Engineer: The target is the probable endolytic peptidoglycan transglycosylase RlpA from a Gemmatimonadota bacterium.

Target sequence: MAEYRVNGVTYRVLDTSYGYEETGMASWYGEQFHGRPTSSMEPFDMNGVSAAHRSLPIPSWVRVTNLSNGRRLVVRVNDRGPFADTDRRIIDLSYGAAVLLGMVEEGVTQVRIEAVEPWQTRTSGC

Starting binder sequence: MILDIYIPKQRIYLRIYKDSSGKYIAMIAFFDEYGYDPRLEAIAKNLKEAKKVIKEWAKEFNLKVQ

In silico complex, binder last:
């Protein structure tokens, strides 16, 4: 079982993402960027839709549902975190993911996350 | 699939479909070189509202939709 430490706290990486689900707060990288998304930003770039999670295997895919507006998005977990406010914050989103989910201005929002398999991200077939 | 529009500039599809529970799903689907295509979805009560969501997303994300 893989472990790692941050600021004296030990975290364990799950062996599998299968069946994982959790409700908690999401935030996004670079919260200091409080402006509205610009119309020319690349919110749909594939490299801009990702997330950080403390315990899910890397890579993993999660469906994130923004409970305040009902938007949901599948993101790829490719990093570790968040490491602040850890009893409430369960996931950090990339800026692109936060734009799509409509949470940039809020900075944080309540989400439900559930692990999915990569083939499950295709809802309309081939 | 009730609506399926490809937008080449952003490499996305705008879609509406009706799920098994009778809800309408508005969706943005991405195409990338890895086969991974994360999808933004929102549930609407009816087709009119789902089309409204698509129009709102077009404005919000600066998409060229007709």
């Amino acid at each position: 079982m893989a472990e790692y430490r941050v600021n004296g706290v030990t975290y364990r990486v799950l062996d599998t993402s299968y069946g994982y689900e959790e409700t908690g707060m999401a935030s996004w990288y670079g919260e200091q960027f409080h402006g509205r998304p610009t119309s020319s930003m690349e919110p749909f770039d594939m490299n801009g839709v990702s997330a950080a999670h403390r315990s899910l295997p890397i890579p993993s895919w999660v469906r994130v549902t923004n409970l305040s507006n009902g938007r949901r998005l599948v993101v790829r977990v490719n990093d570790r975190g968040p490491f602040a406010d850890t009893d409430r914050r369960i996931i950090d989103l990339s800026y692109g993911a936060a734009v799509l989910l409509g949470m940039v201005e809020e900075g944080v929002t309540q989400v439900r996350i559930e692990a999915v398999e990569p083939w499950q991200t295709r809802t309309s077939g081939c | 699939m009730i609506l399926d529009i490809y937008i080449p500039k952003q490499r996305i599809y705008l879609r509406i479909y009706k799920d098994s529970s009778g809800k309408y799903i508005a969706m943005i689907a991405f195409f990338d070189e890895y086969g991974y295509d994360p999808r933004l979805e929102a549930i609407a009560k009816n087709l009119k509202e789902a089309k409204k969501v698509i129009k709102e997303w077009a404005k919000e994300f600066n998409l060229k939709v007709q």

Analyst: Every structure and every effect on binding here is a computational prediction, not a measurement.

Engineer: Is A42F, in the binder's fourth strand, expected to enhance or reduce affinity?

Analyst: It is expected to enhance it, and this variant becomes the current lead. A42 only grazes target G70, whereas F42 rests against it, and binder W57 gains contact with target R71. Glycine has no side chain, so it plausibly leaves backbone exposed for a broad ring to cover.

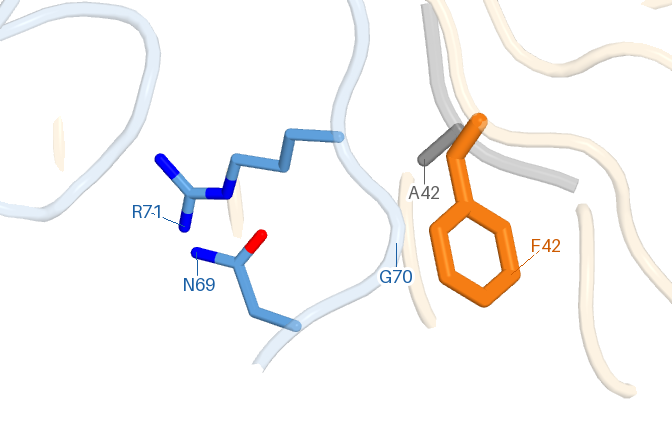
A42F, with the old side chain in gray, the new one in orange, and target N69, G70 and R71 in blue. The close-ups each come from a single predicted structure, whose polar contacts are dashed; the discussion ignores those that don't recur across predictions.

Engineer: Does Y36M+E60N do anything to binding?

Analyst: Yes, it greatly weakens predicted binding. In the current lead, Y36 in strand 4 lies against target T121 and R122, and E60 in the binder's helix forms a salt bridge with target R71. The variant cannot be placed reliably on the target. Losing the ring, the charge or both could be responsible.

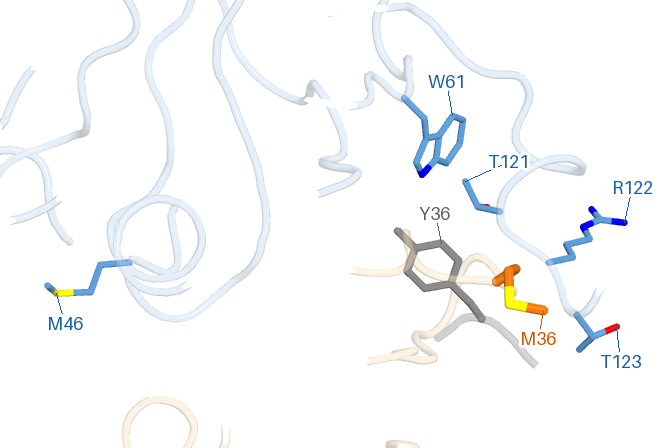
Y36M with target M46, W61, T121, R122 and T123.

Engineer: Is the L40V+F42Q version a better binder than the current lead?

Analyst: No, it is predicted to be poorer. On strand 4, V40 still meets target R71 and L100, as leucine does. Q42 merely skims target N69, G70 and R71, and the contact between binder W57 and R71 disappears. That suggests the missing ring matters, though the shorter valine may also contribute.

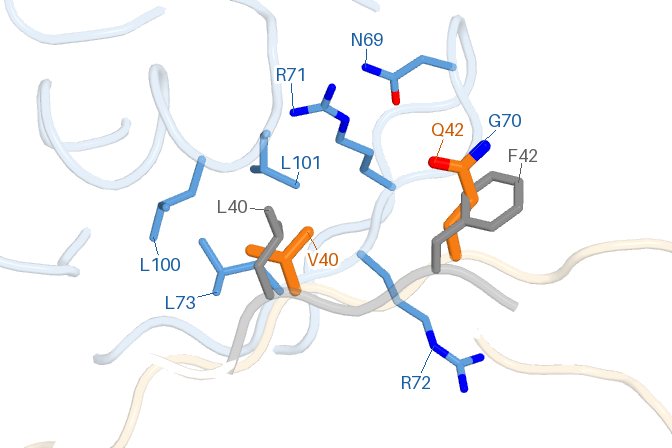
L40V+F42Q with target N69 through L73, L100 and L101.

Engineer: Should L40N+E41F raise or lower affinity?

Analyst: It is expected to lower it sharply, with no dependable bound arrangement. In the current lead, L40 sits against target R71 and L100, while E41 holds target R72 through a backbone hydrogen bond, packing and a salt bridge. The replacements make a hydrophobic position polar and remove the acid beside it, and either could be costly.

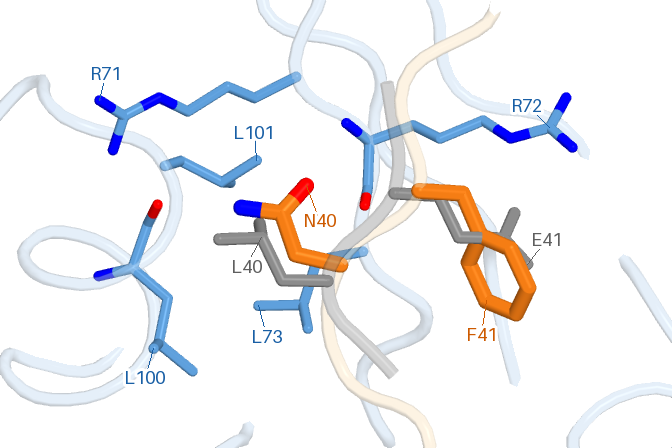
L40N+E41F laid onto the earlier design's pose, with target R71, R72, L73, L100 and L101.

Engineer: Does L40H alone affect binding?

Analyst: Yes, modelled binding is far weaker. Leucine's packing against target R71 and L100 gives way to a complex too uncertain to interpret. This single replacement shows that position 40 is sensitive in its own right, probably because a rigid, polar ring suits that site much less than a branched hydrocarbon does.

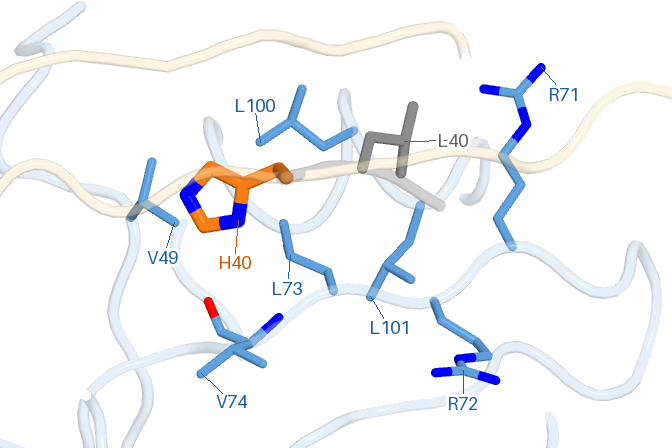
L40H with target V49, R71 through V74, L100 and L101.

Engineer: Does G35H make a better binder than the current lead?

Analyst: No, they are predicted to be on par, so glycine stays. G35, in strand 4, hydrogen-bonds through its backbone to target R122, while H35 has no lasting contact. Binder R39 also loses its hydrogen bond to the backbone of target T121. Those particular bonds appear dispensable.

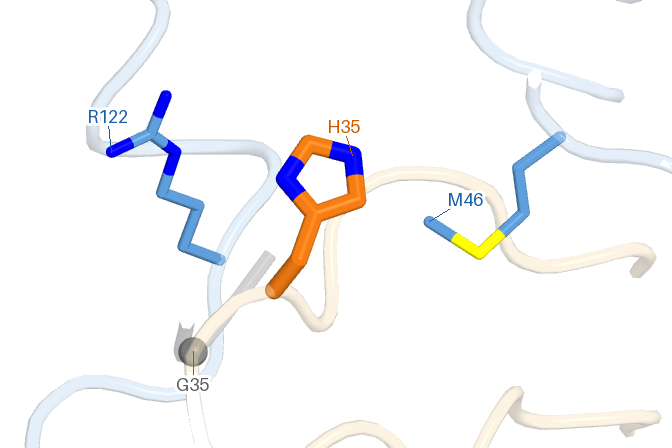
G35H with target M46 and R122.

Engineer: Is R39S+W57F expected to be affinity-enhancing or affinity-reducing?

Analyst: It is expected to be reducing. R39, in strand 4, hydrogen-bonds to the target backbone at T121 and R122, whereas S39 only brushes target R72, L73 and V74. In the helix, F57 hardly reaches target R71, which W57 leans on. Both side chains shrink, and their effects cannot be separated here.

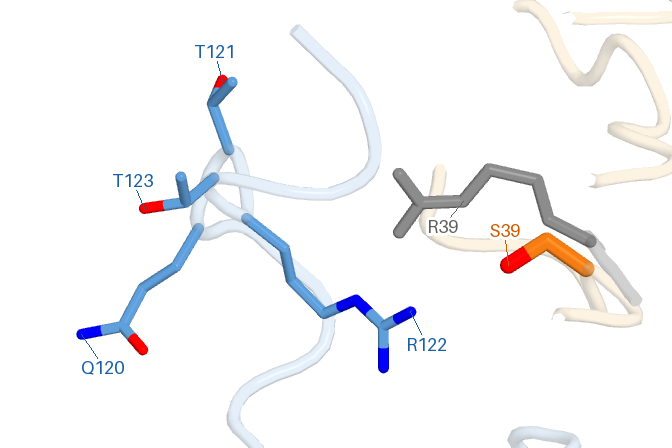
R39S with target Q120 through T123.

Engineer: Does E41Q+F42I change binding at all?

Analyst: Yes, it is predicted to weaken it severely, leaving no trustworthy placement. Glutamine is about the size of E41 but lacks the charge for a salt bridge with target R72. Isoleucine is hydrophobic but lacks the flat face that F42 lays on target G70. Either difference could unsettle this stretch of strand 4.

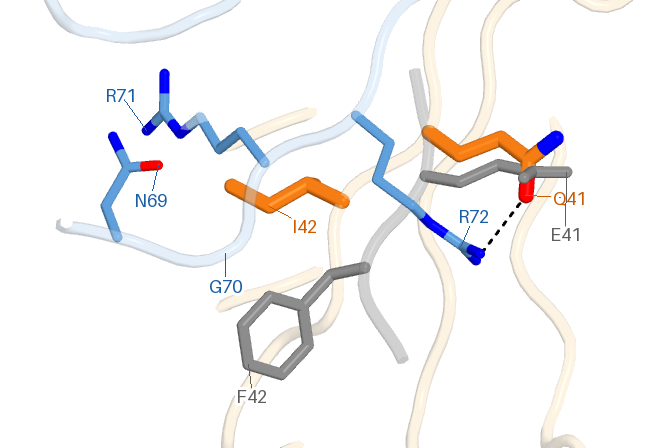
E41Q+F42I with target N69 through R72.

Engineer: Is the I28L+D37N variant a better binder than the current lead?

Analyst: Yes, it is predicted to be far better, and both replacements join A42F. In strand 3, I28 has no persistent contact, and L28 just reaches target L100. In strand 4, N37 gives up the packing and hydrogen bonds that D37 makes with target T123, while binder Y36 gains contact with target R76. These changes don't readily explain so large a gain, and neither replacement can take the credit alone.

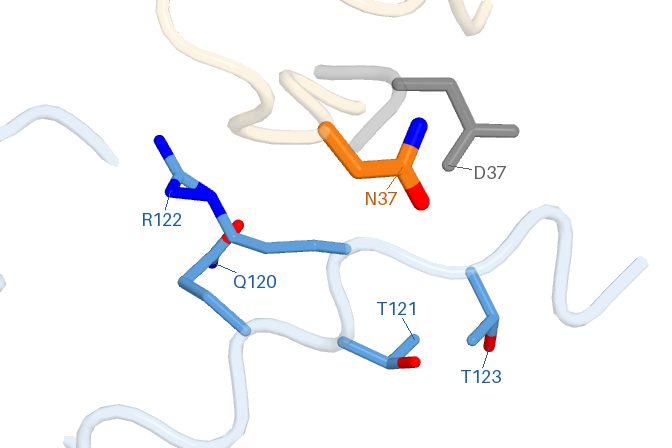
D37N with target Q120 through T123.

Engineer: Which way is K18L+R39S expected to move affinity?

Analyst: It is expected to fall. Position 18, in strand 2, makes no steady contact as lysine or leucine. R39 now only skims target R72, L73 and V74, and S39 does likewise while also grazing T121. The contacts leave this loss unexplained.

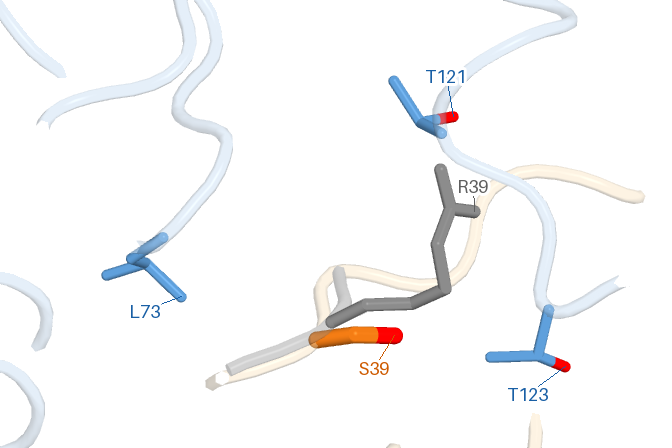
R39S with target L73, T121 and T123.

Engineer: Does Y34S+P38N have any effect on binding?

Analyst: Yes, it strengthens predicted binding, so both replacements enter the current lead. Binder loop residue 34 loses a faint touch on target R76, and Y36 stops packing there too. N38 sits against target V49 as P38 does. Removing proline might let strand 4 adopt a more regular backbone, but the contacts show no clear cause, and Y34S could matter as well.

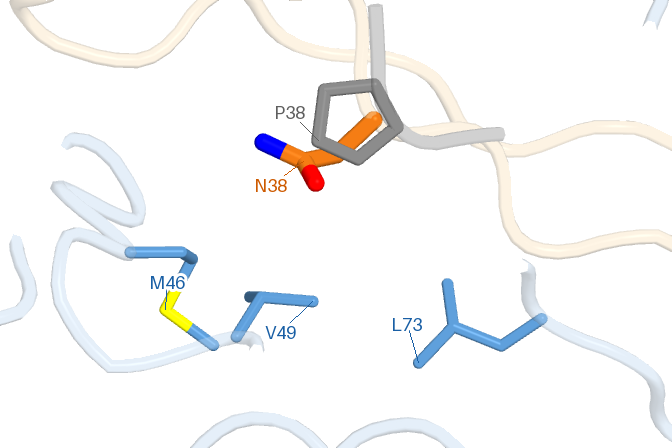
P38N with target M46, V49 and L73.

Engineer: Does the R39L version bind better than the current lead?

Analyst: No, it is computed to be a poorer binder. R39 rests on target T121 here, whereas L39 only brushes target R72, L73, V74 and T121, and the binder shifts position. With the replacement isolated, it seems that arginine's reach or charged tip supplies something that hydrophobic bulk does not.

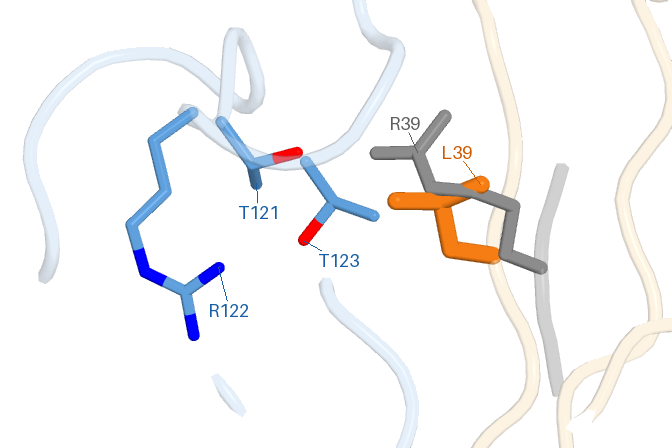
R39L with target T121, R122 and T123.

Engineer: Is Q10F+I25V likely to enhance or reduce affinity?

Analyst: The prediction is a reduction. Neither Q10 nor F10, in a binder loop, engages the target consistently. In strand 3, I25 lightly touches target R72, and V25 loses that. So small a contact change is a thin explanation, and effects within the binder's own fold are possible.

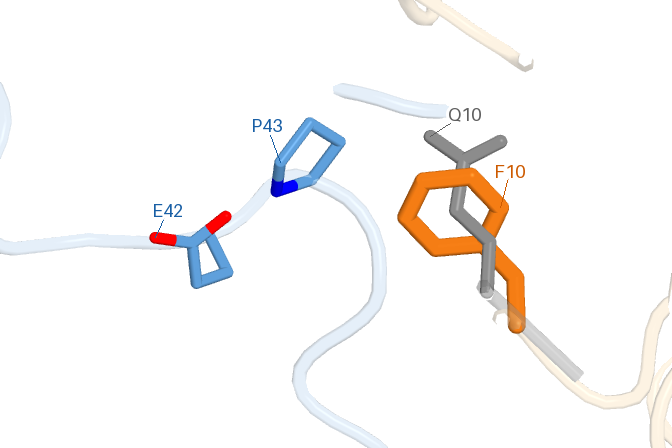
Q10F with target E42 and P43.

Engineer: Does Q10I+R39S do anything to binding?

Analyst: Yes, it weakens it in the prediction. I10 gains packing against target F44, but S39 trades arginine's contact with target T121 for glancing ones with R72 and L73. Binder F30 picks up target L73, and N38 leaves target V49 and hydrogen-bonds to the backbone of V74. New contacts don't guarantee improvement, and the result fits the other losses on replacing R39.

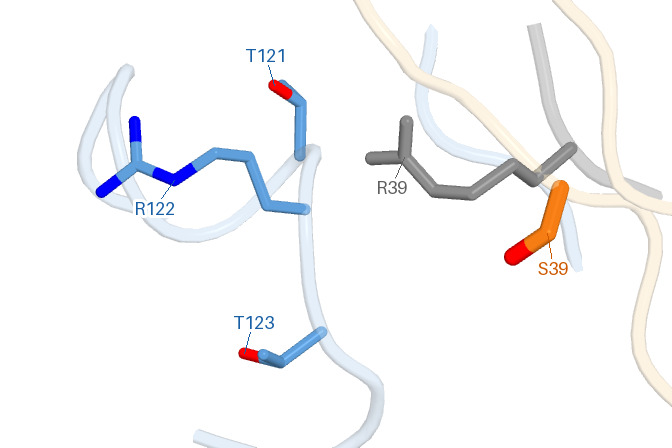
R39S with target T121, R122 and T123.

Engineer: Is Y17N+E60Q a better binder than the current lead?

Analyst: No, it is modelled as poorer, and it sits differently on the target. Y17, in strand 2, grazes target R122, while N17 has no stable contact. Q60 still hydrogen-bonds to target R71 but cannot form the salt bridge. Together with the variant containing E60N, this suggests the charge matters, although neither isolates it.

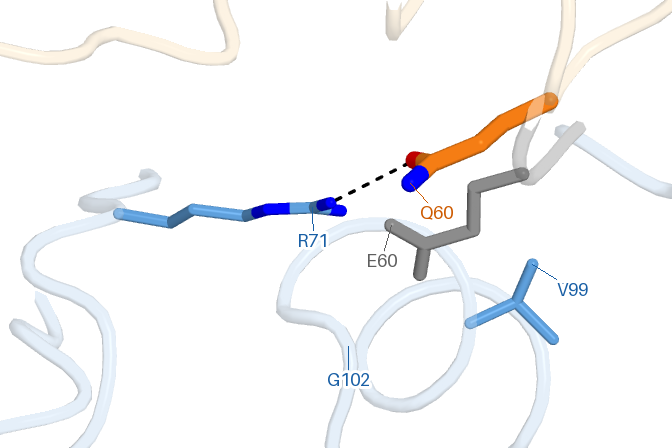
E60Q with target R71, V99 and G102.

Engineer: Is M27Q expected to raise or lower affinity?

Analyst: It is expected to do neither, and methionine stays. This strand 3 position has no sustained target contact with either side chain, which may be why it tolerates a polar residue of similar size.

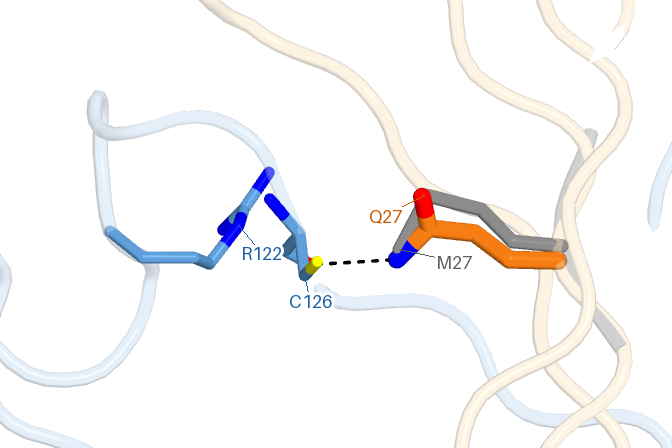
M27Q with target R122 and C126.

Engineer: Does Y17E+F42T alter binding?

Analyst: Yes, predicted binding weakens. E17 settles against target T123, where Y17 only grazes R122. T42 hydrogen-bonds to the backbone of target G70 in place of the ring's packing, and binder W57 again loses target R71. A hydrogen bond may be a poor substitute for aromatic coverage here, though Y17E could share the blame.

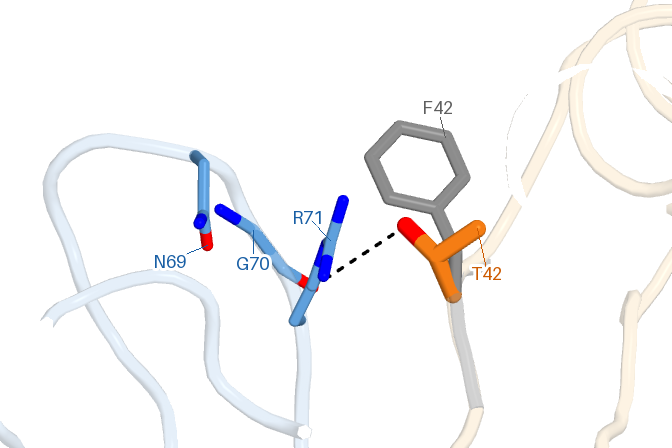
F42T with target N69, G70 and R71.

Engineer: Does E41W+W57E give a better binder than the current lead?

Analyst: No, it is predicted to be far poorer, with no credible bound position. Tryptophan removes the acid that pairs with target R72, and glutamate removes the ring lying against target R71. The binder's overall composition is unchanged, which suggests that the placement of those groups is what counts.

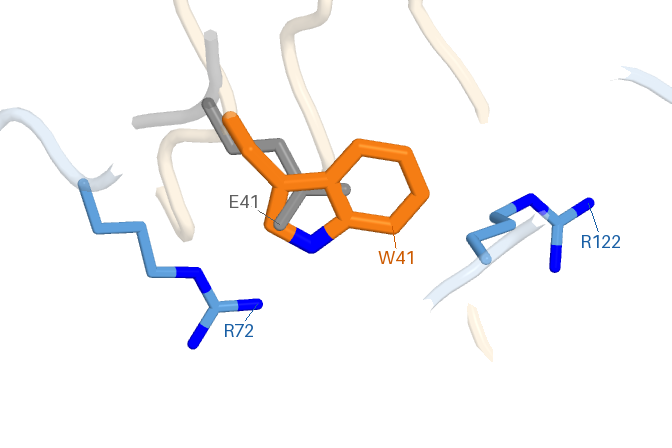
E41W laid onto the earlier design's pose, with target R72 and R122.

Engineer: Which design ranks highest overall?

Analyst: The one carrying I28L+Y34S+D37N+P38N+A42F. It is predicted to bind far better than the start, and its interface is modelled with confidence.

Final sequence: MILDIYIPKQRIYLRIYKDSSGKYIAMLAFFDESGYNNRLEFIAKNLKEAKKVIKEWAKEFNLKVQ

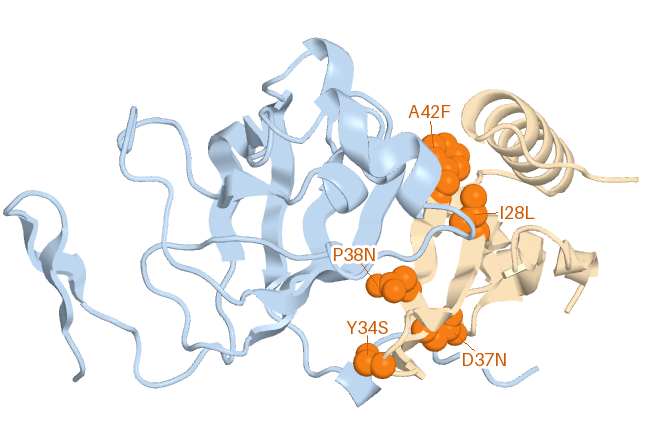
The whole final complex, with the target pale blue, the binder pale orange, and side chains that differ from the start as orange spheres.

Engineer: What does this target want from a binder?

Analyst: The predictions favor a strand running alongside target G70 through L73. It carries hydrophobic L40 against target R71, L73 and L100, acidic E41 pairing with R72 through both backbone and side chain, and aromatic F42 over G70. On either side, binder N38 meets target V49, the long, basic R39 reaches T121, and I43 rests on R72.

From the binder's helix, they favor a large ring at 57 and an acid at 60, both on target R71. Binder F30 and F61 cover target L100, with F61 also on V99, though neither ring is varied. I28L+D37N and Y34S+P38N are favored as pairs, for reasons the contacts leave open.

Single replacements argue against histidine at 40, leucine at 39 and alanine at 42. Less directly, the paired variants argue against removing the acids at 41 and 60, shortening R39, replacing W57, or putting polar side chains at 40 and 42.